Interviewer: The target is the PAZ domain of protein argonaute 4B from Oryza sativa subsp. japonica: PVIDFLLANQKVDHPDRIDWQKAKRALKNLRIRTTPVNSEFKIIGLSDRNCNEQMFSLRQRNGNNGDVDEVEVTVYDYFVKNKGIELRYSGNLPCINVGKPKRPTYFPIELCSLIP

The starting binder is a nanobody, numbered sequentially along its chain: QVQLVESGGGLVQAGGSLRLSCAASGRTFSGWTMGWFRRAPGKEREFVATIIASGGRTFYTDSVKGRFTISRDHAKNTVSLQMNSLRPEDTAVYYCAADQFSENSPFGIIEMYWGQGTRVTVSA

Co-folded model of the target and the binder:
């Protein structure tokens, strides 16, 4: 898990004590595998806000001929409320950004594991 | 032309069972996460159950754990929800949903598709 790497790397015992500027540098360009989908990505950075505050655009298509709506949702709400995935601690932490500079793709840290 | 079509709703007495089905057409959703949501009268649409694309992991809202079972048939491109021990508070319109969250999403956009819903009424 990415969180275990950060705790060990900074020699701290709780996520609240992580220096996120240092974490961003340590994580950049590392590769992760996400749970539960098991997709692989390269880390390009961290989100500016914690997962419970970080917004992204969700495109929705309602029914066969429904209009396409774009709504902004938090990363936390997407995974918890739309996917039913429980987040135990990462809601108050930055998200892992694996997208492109202008098109970020965010994952809660708790769903990410480093690939050796 | 992507379609999600729910079926299997109806009127049932408390303690009874129903099986909802969601047929997907227009594309194969084998790499997608699928799920069920419901909207009770006067309430917001709420999460019920999800089945993840790979590995078949499932998640349920607390109020339905042990009573509802989500399952998926990749060959038929369908997802089902077996609802047992139904209670009046399960009364709602049930919606099938599908989304793709993968590196193939264009530039970080996540697409979600919703069906039109199927009504479930549980009488006391």

Designer: Every structure and outcome here is a computed prediction rather than a measurement.

Interviewer: The binder's Ser102, in CDR3, only grazes the target's Phe41. Is S102M a gain, a loss or neutral for binding?

Designer: A large predicted gain, making this the best design so far. Met102 nestles against the target's Tyr78, Phe79 and Phe107. Its long, flexible, nonpolar side chain probably fills an aromatic hollow that serine cannot reach.

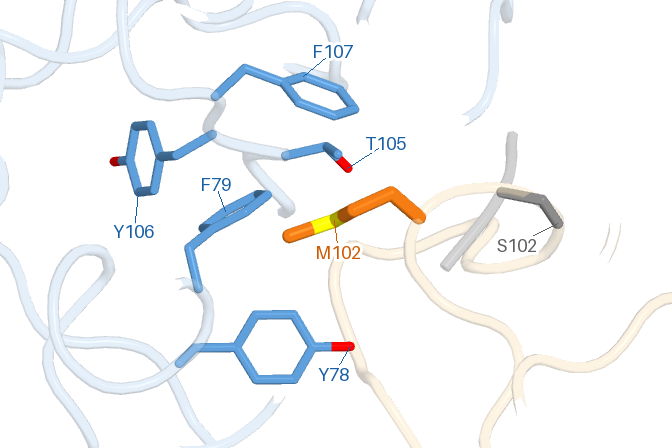
S102M beside target Tyr78, Phe79 and Phe107, with the old side chain gray, the new one orange and target residues blue. Dashes in these pictures mark polar contacts in a single prediction; the discussion ignores those that don't recur across predictions.

Interviewer: In CDR3, the binder's Phe107 rests on target Arg103, and its Met112 on target Leu58 and Asn82. Is F107E/M112Q bad news for binding?

Designer: No, it is predicted to be good news, and both replacements carry forward. Glu107 hardly meets Arg103, while Gln112 keeps the backbone pairing with target Arg59 and Arg61 and adds hydrogen bonds to Gln60 and Asn82. Those bonds may help, though this variant cannot separate the two replacements.

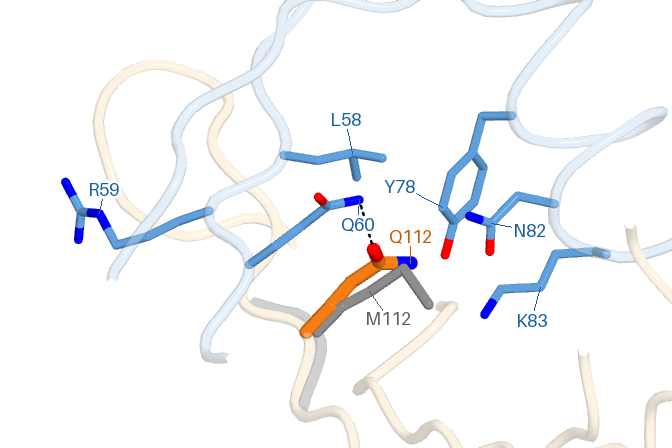
M112Q among target Leu58, Gln60 and Asn82.

Interviewer: With Q112I replacing that glutamine bonded to Gln60 and Asn82, does the binder still hold on as well?

Designer: No, its predicted hold is far weaker. Isoleucine keeps the backbone pairing and the contact with target Leu58, but its side chain cannot hydrogen-bond, which likely explains the loss in this setting. Gln112 stays.

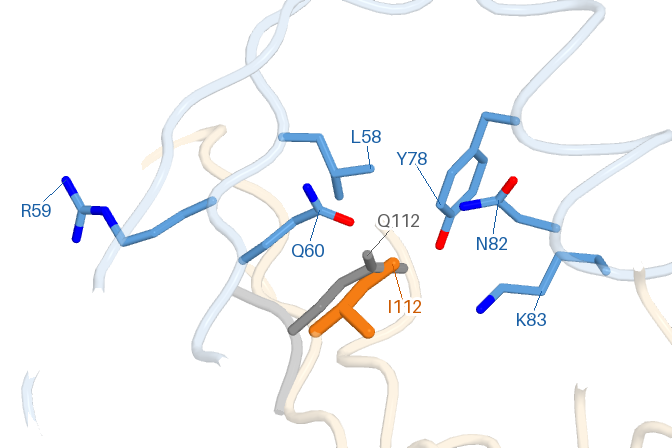
Q112I beside target Leu58, Gln60 and Asn82.

Interviewer: Thr33 in CDR1 touches target Lys83, and Phe59 in CDR2 covers target Pro36, Gly84 and Ile85. How would you label T33Y/F59L?

Designer: A predicted loss. Tyr33 adds contact with target Val37, but Leu59 reaches only Ile85, and the binder's Thr50 loses its hydrogen bond to the Lys83 backbone. Reduced coverage or crowding by tyrosine could be responsible.

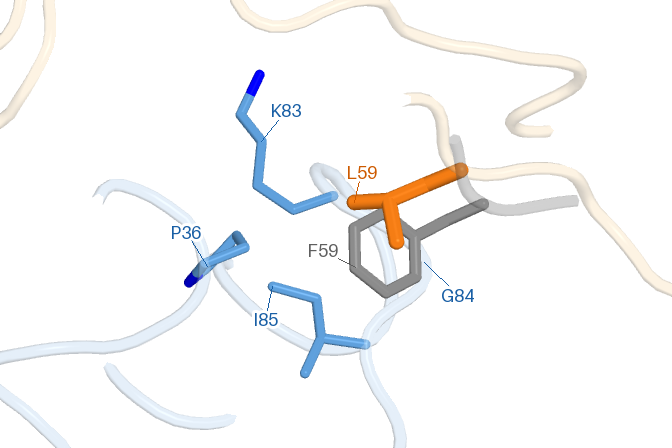
F59L beside target Pro36, Gly84 and Ile85.

Interviewer: T33D/R57S/E107G changes the threonine on Lys83, the glutamate near Arg103, and CDR2's Arg57, which hydrogen-bonds to target Thr35 and leans on Pro36. Is that bad news?

Designer: Yes, predicted binding falls. Asp33 forms a salt bridge with Lys83, but Ser57 only brushes Pro36, as Gly107 does Arg103. Losing the arginine's reach is a plausible cause.

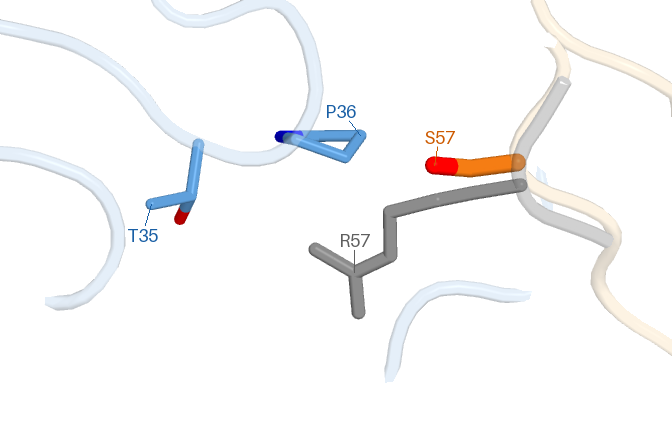
R57S beside target Thr35 and Pro36.

Interviewer: Phe101 in CDR3 contacts target Pro36, Val37, Tyr78, Phe79, Lys83 and Ile85. F101G/E107G/Q112I removes it, along with the binder's loosely placed Glu107 and hydrogen-bonded Gln112. Does this variant hold on as well?

Designer: Yes, and even better in the prediction, so it becomes the best design so far. Gly101 makes little contact, Gly107's backbone hydrogen-bonds to target Arg103 and Thr105, and Ile112 keeps Leu58 and the backbone pairing. The binder's Thr33 also gains a hydrogen bond to Lys83. Since Q112I alone is harmful, the glycines probably compensate, perhaps by letting CDR3 settle differently.

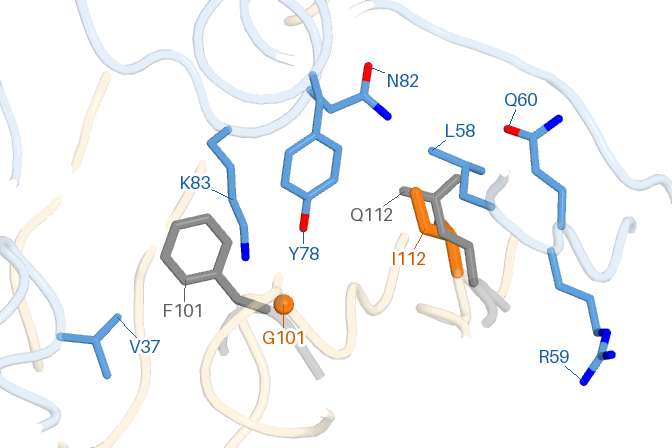
Q112I and F101G with target Val37, Leu58, Tyr78 and Lys83.

Interviewer: The binder's Thr33 now both touches and hydrogen-bonds to target Lys83. Is T33D alone a gain, a loss or neutral?

Designer: Neutral, as modelled. Aspartate keeps the contact and forms a salt bridge, apparently an even trade of one polar interaction for another. Thr33 stays.

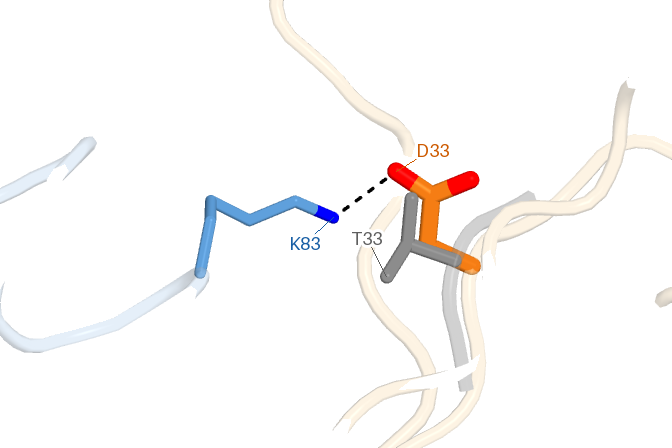
T33D beside target Lys83.

Interviewer: The binder's Met102 sits among target Phe56, Tyr78, Phe79, Thr105 and Phe107. Its neighbour Glu103 hydrogen-bonds to target Thr34 and touches Val37, Ser39, Phe41 and Phe107. Is F59L/M102W/E103Y, which also removes the ring over target Pro36, Gly84 and Ile85, bad news?

Designer: Yes, very bad for predicted binding. Trp102 picks up target Tyr106 but leaves Tyr78, Phe79 and Phe107. Tyr103 loses the Thr34 bond, and Leu59 keeps only Ile85. Two adjacent bulky rings may fit poorly, though any of the three replacements could contribute.

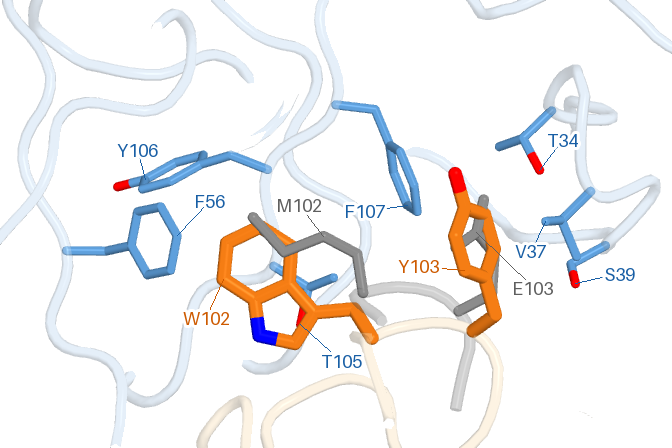
M102W and E103Y with target Thr34, Val37, Phe56 and Tyr106.

Interviewer: T33D/I52T/G107S alters the Lys83 partner, CDR2's Ile52 on target Pro36, and the glycine bonded to target Arg103 and Thr105. Does the binder hold on as well?

Designer: Yes, about as well by prediction, and the best design so far is unchanged. Asp33 makes its salt bridge, while Thr52 and Ser107 only skim the target. Since T33D alone is neutral, the lost contacts seem to matter little here.

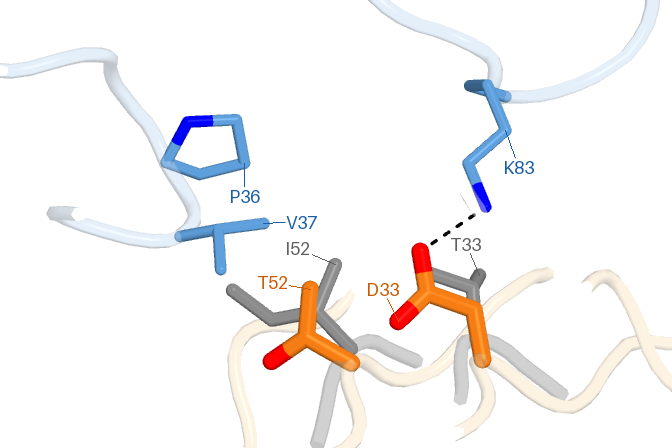
T33D and I52T with target Pro36, Val37 and Lys83.

Interviewer: What label fits T33Y/M102I/I112Q? It changes the binder's threonine on Lys83, its methionine in the aromatic hollow and its isoleucine on target Leu58.

Designer: A computed loss. Ile102 touches the same residues as methionine, and Gln112 regains its bonds to target Gln60 and Asn82 but leaves Leu58. Tyr33 reaches target Val37 without hydrogen-bonding to Lys83. Tyrosine's bulk or isoleucine's branching may fit less well, but the contacts don't settle it.

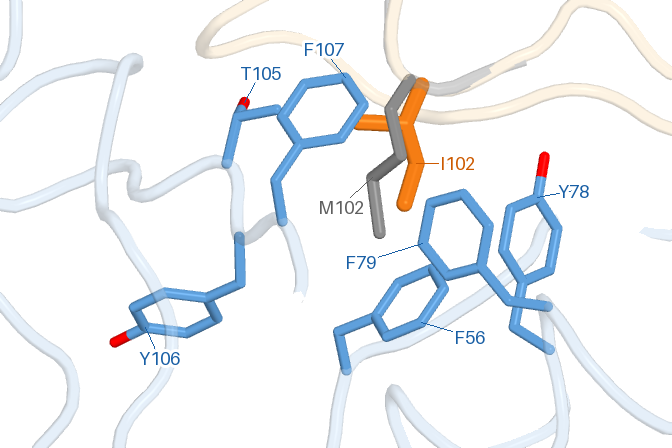
M102I among target Phe56, Tyr78, Phe79 and Phe107.

Interviewer: Is T33D/I52T/M102R bad news? Again the old residues meet the target's Lys83, Pro36 and aromatic hollow.

Designer: Yes, binding is expected to weaken. Asp33 pairs with Lys83 and Thr52 touches Pro36, while Arg102 bonds to the backbone of target Tyr106 but loses Tyr78. The first two replacements also appear in a neutral variant, so suspicion falls on placing a charge in a largely nonpolar site.

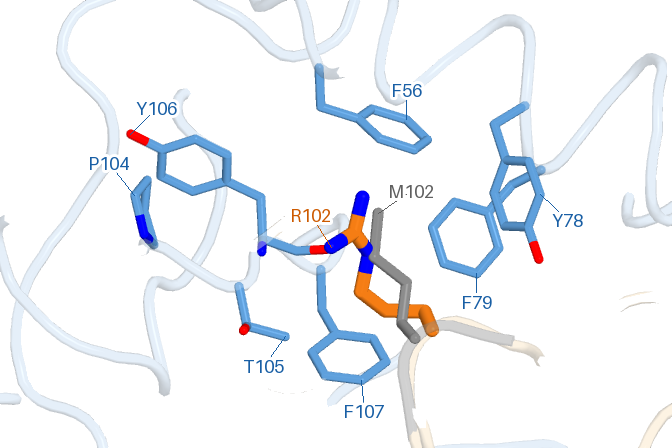
M102R beside target Phe56, Tyr78, Phe79 and Tyr106.

Interviewer: Ile110 in CDR3 lies against target Phe56 and Leu58 and pairs with the Arg59 backbone. Does the I110Y variant hold on as well?

Designer: No, it is predicted to hold less well. Tyr110 keeps Phe56 and the pairing, and hydrogen-bonds to target Thr105, but gives up Leu58. A compact aliphatic side chain seems to suit this strand better.

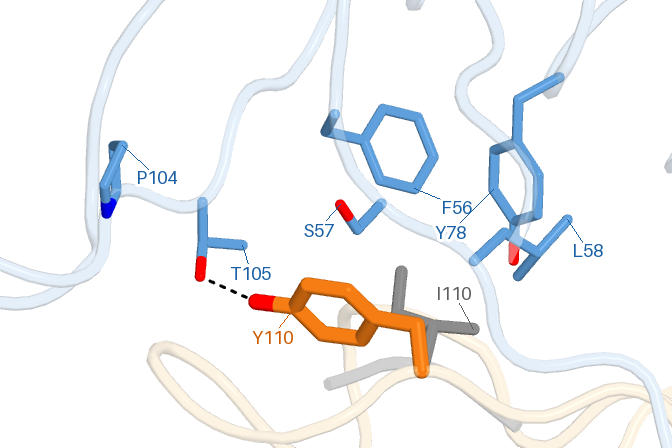
I110Y beside target Phe56, Leu58 and Thr105.

Interviewer: The binder's Gly101 scarcely reaches target Tyr78 and Lys83. Is G101W a gain, a loss or neutral?

Designer: A large predicted loss, although Trp101 contacts target Val37, Phe79, Lys83, Ile85 and Phe107. The binder's Thr33 loses its hold on Lys83, suggesting that the ring wedges in at its neighbours' expense.

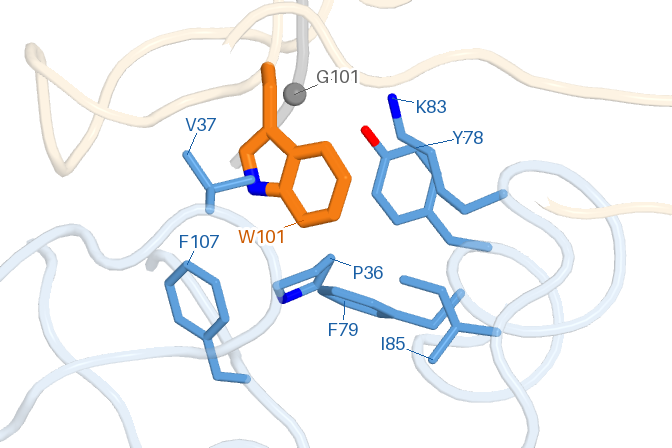
G101W among target Val37, Phe79, Lys83 and Ile85.

Interviewer: Is G101L, a smaller replacement for that same glycine, bad news?

Designer: Yes, modelled binding drops, though less steeply. Leu101 lies against only target Val37. Together with the tryptophan result, this suggests that the loop needs glycine's small size or backbone freedom.

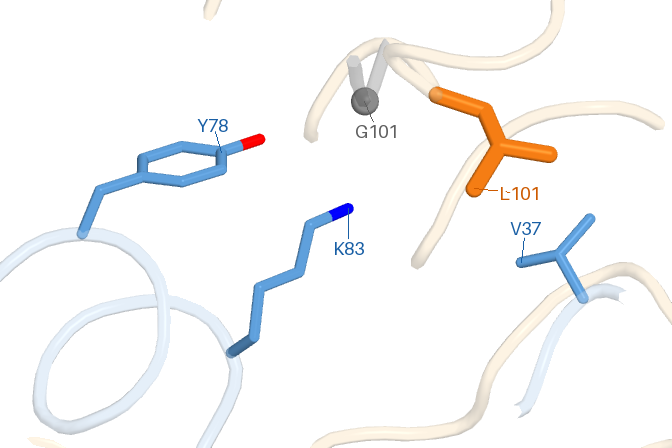
G101L with target Val37, Tyr78 and Lys83.

Interviewer: Gly108 in CDR3 lightly brushes target Arg103 and Thr105. Does the binder hold on as well with G108W?

Designer: No, its computed hold is weaker. Trp108 rests on Arg103 and makes backbone hydrogen bonds with target Ser57 and Pro104, while the binder's N-terminus loses contacts with target Asn64. Neutral variants lose those too, so the contacts don't explain the result.

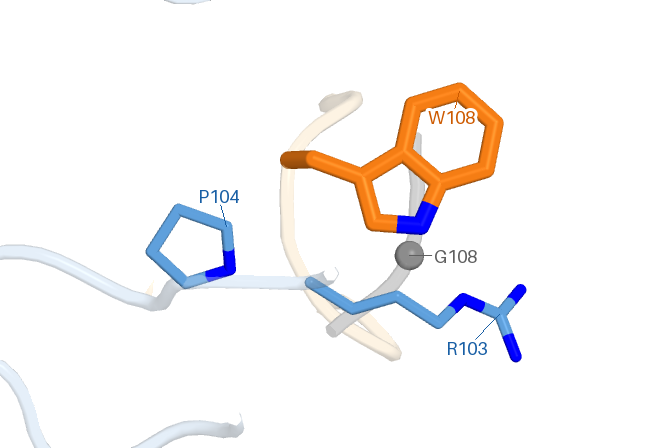
G108W near target Arg103 and Pro104, with the old binder laid onto the new pose.

Interviewer: Pro106 in CDR3 touches target Phe41, and the binder's Thr33 still bonds to Lys83. How would you label T33D/P106E?

Designer: Predicted neutral, and it is not carried forward. Asp33 makes its salt bridge, and Glu106 finds no lasting partner. The proline's contact appears dispensable.

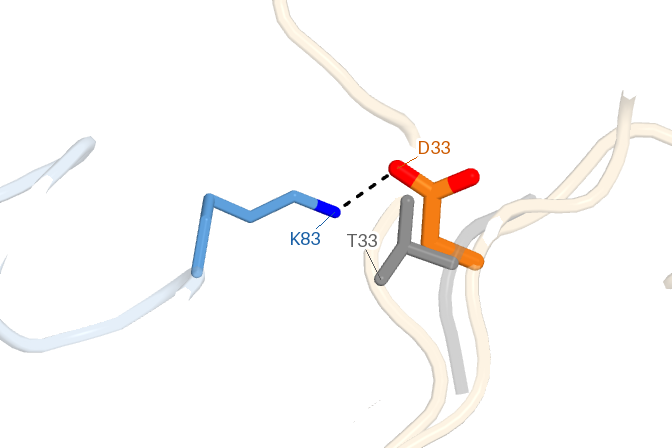
T33D with target Lys83.

Interviewer: M102W/G107W/I110Y replaces the methionine in the hollow, the glycine bonded to target Arg103 and Thr105, and the isoleucine on target Phe56 and Leu58. Is that bad news?

Designer: Yes, predicted binding is far worse. Trp102 keeps the hollow's contacts and adds target Tyr106, Trp107 reaches target Lys100 but loses the Thr105 bond, and Tyr110 bonds to the backbone of target Pro104. I110Y is unfavorable alone, and further large rings may crowd the loop.

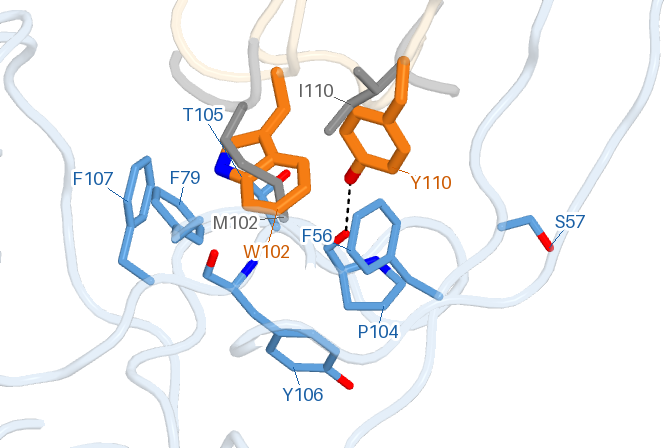
M102W and I110Y with target Phe56, Phe79, Pro104 and Tyr106.

Interviewer: Which design comes out best overall?

Designer: The one carrying F101G/S102M/F107G/M112I relative to the start. It is predicted to bind far better than the starting nanobody, with a confidently modelled interface: QVQLVESGGGLVQAGGSLRLSCAASGRTFSGWTMGWFRRAPGKEREFVATIIASGGRTFYTDSVKGRFTISRDHAKNTVSLQMNSLRPEDTAVYYCAADQGMENSPGGIIEIYWGQGTRVTVSA

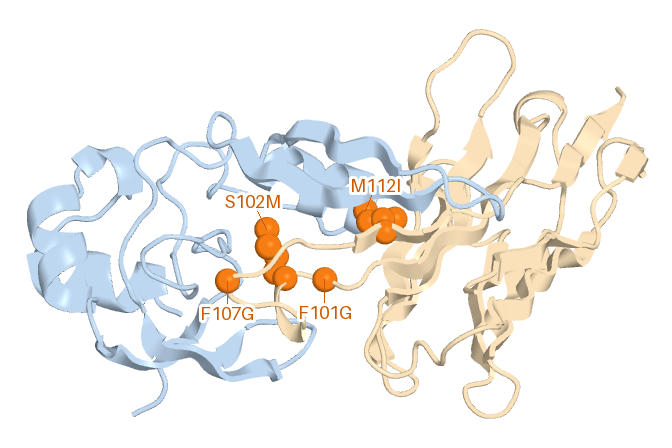
The whole final complex, with the target pale blue, the binder pale orange and side chains that differ from the start as orange spheres.

Interviewer: What does this target want from a binder?

Designer: The predictions favor backbone pairing of binder residues 110, 112 and 114 with target Arg59, Arg61 and Gly63. Along that stretch, Ile110 covers target Phe56 and Leu58, and Glu111 forms salt bridges with both arginines. Position 112 seems to depend on context: glutamine beats isoleucine in the direct comparison, yet the best design has isoleucine.

They also favor flexible, nonpolar methionine at binder position 102, in the hollow formed by target Phe56, Tyr78, Phe79 and Phe107, with glycine beside it at 101. Target Lys83 pairs with the binder's Asp99 and a small polar residue at 33, either threonine or aspartate. Nearby, the binder's Phe59 covers target Pro36, Gly84 and Ile85.

They disfavor bulk at binder positions 101 and 108, and tyrosine at 110. Tyrosine at 33, serine at 57, leucine at 59, and tryptophan, isoleucine or arginine at 102 also look unfavorable, although each appears only alongside other replacements. Against this target, extra contacts from a larger side chain often come with weaker predicted binding.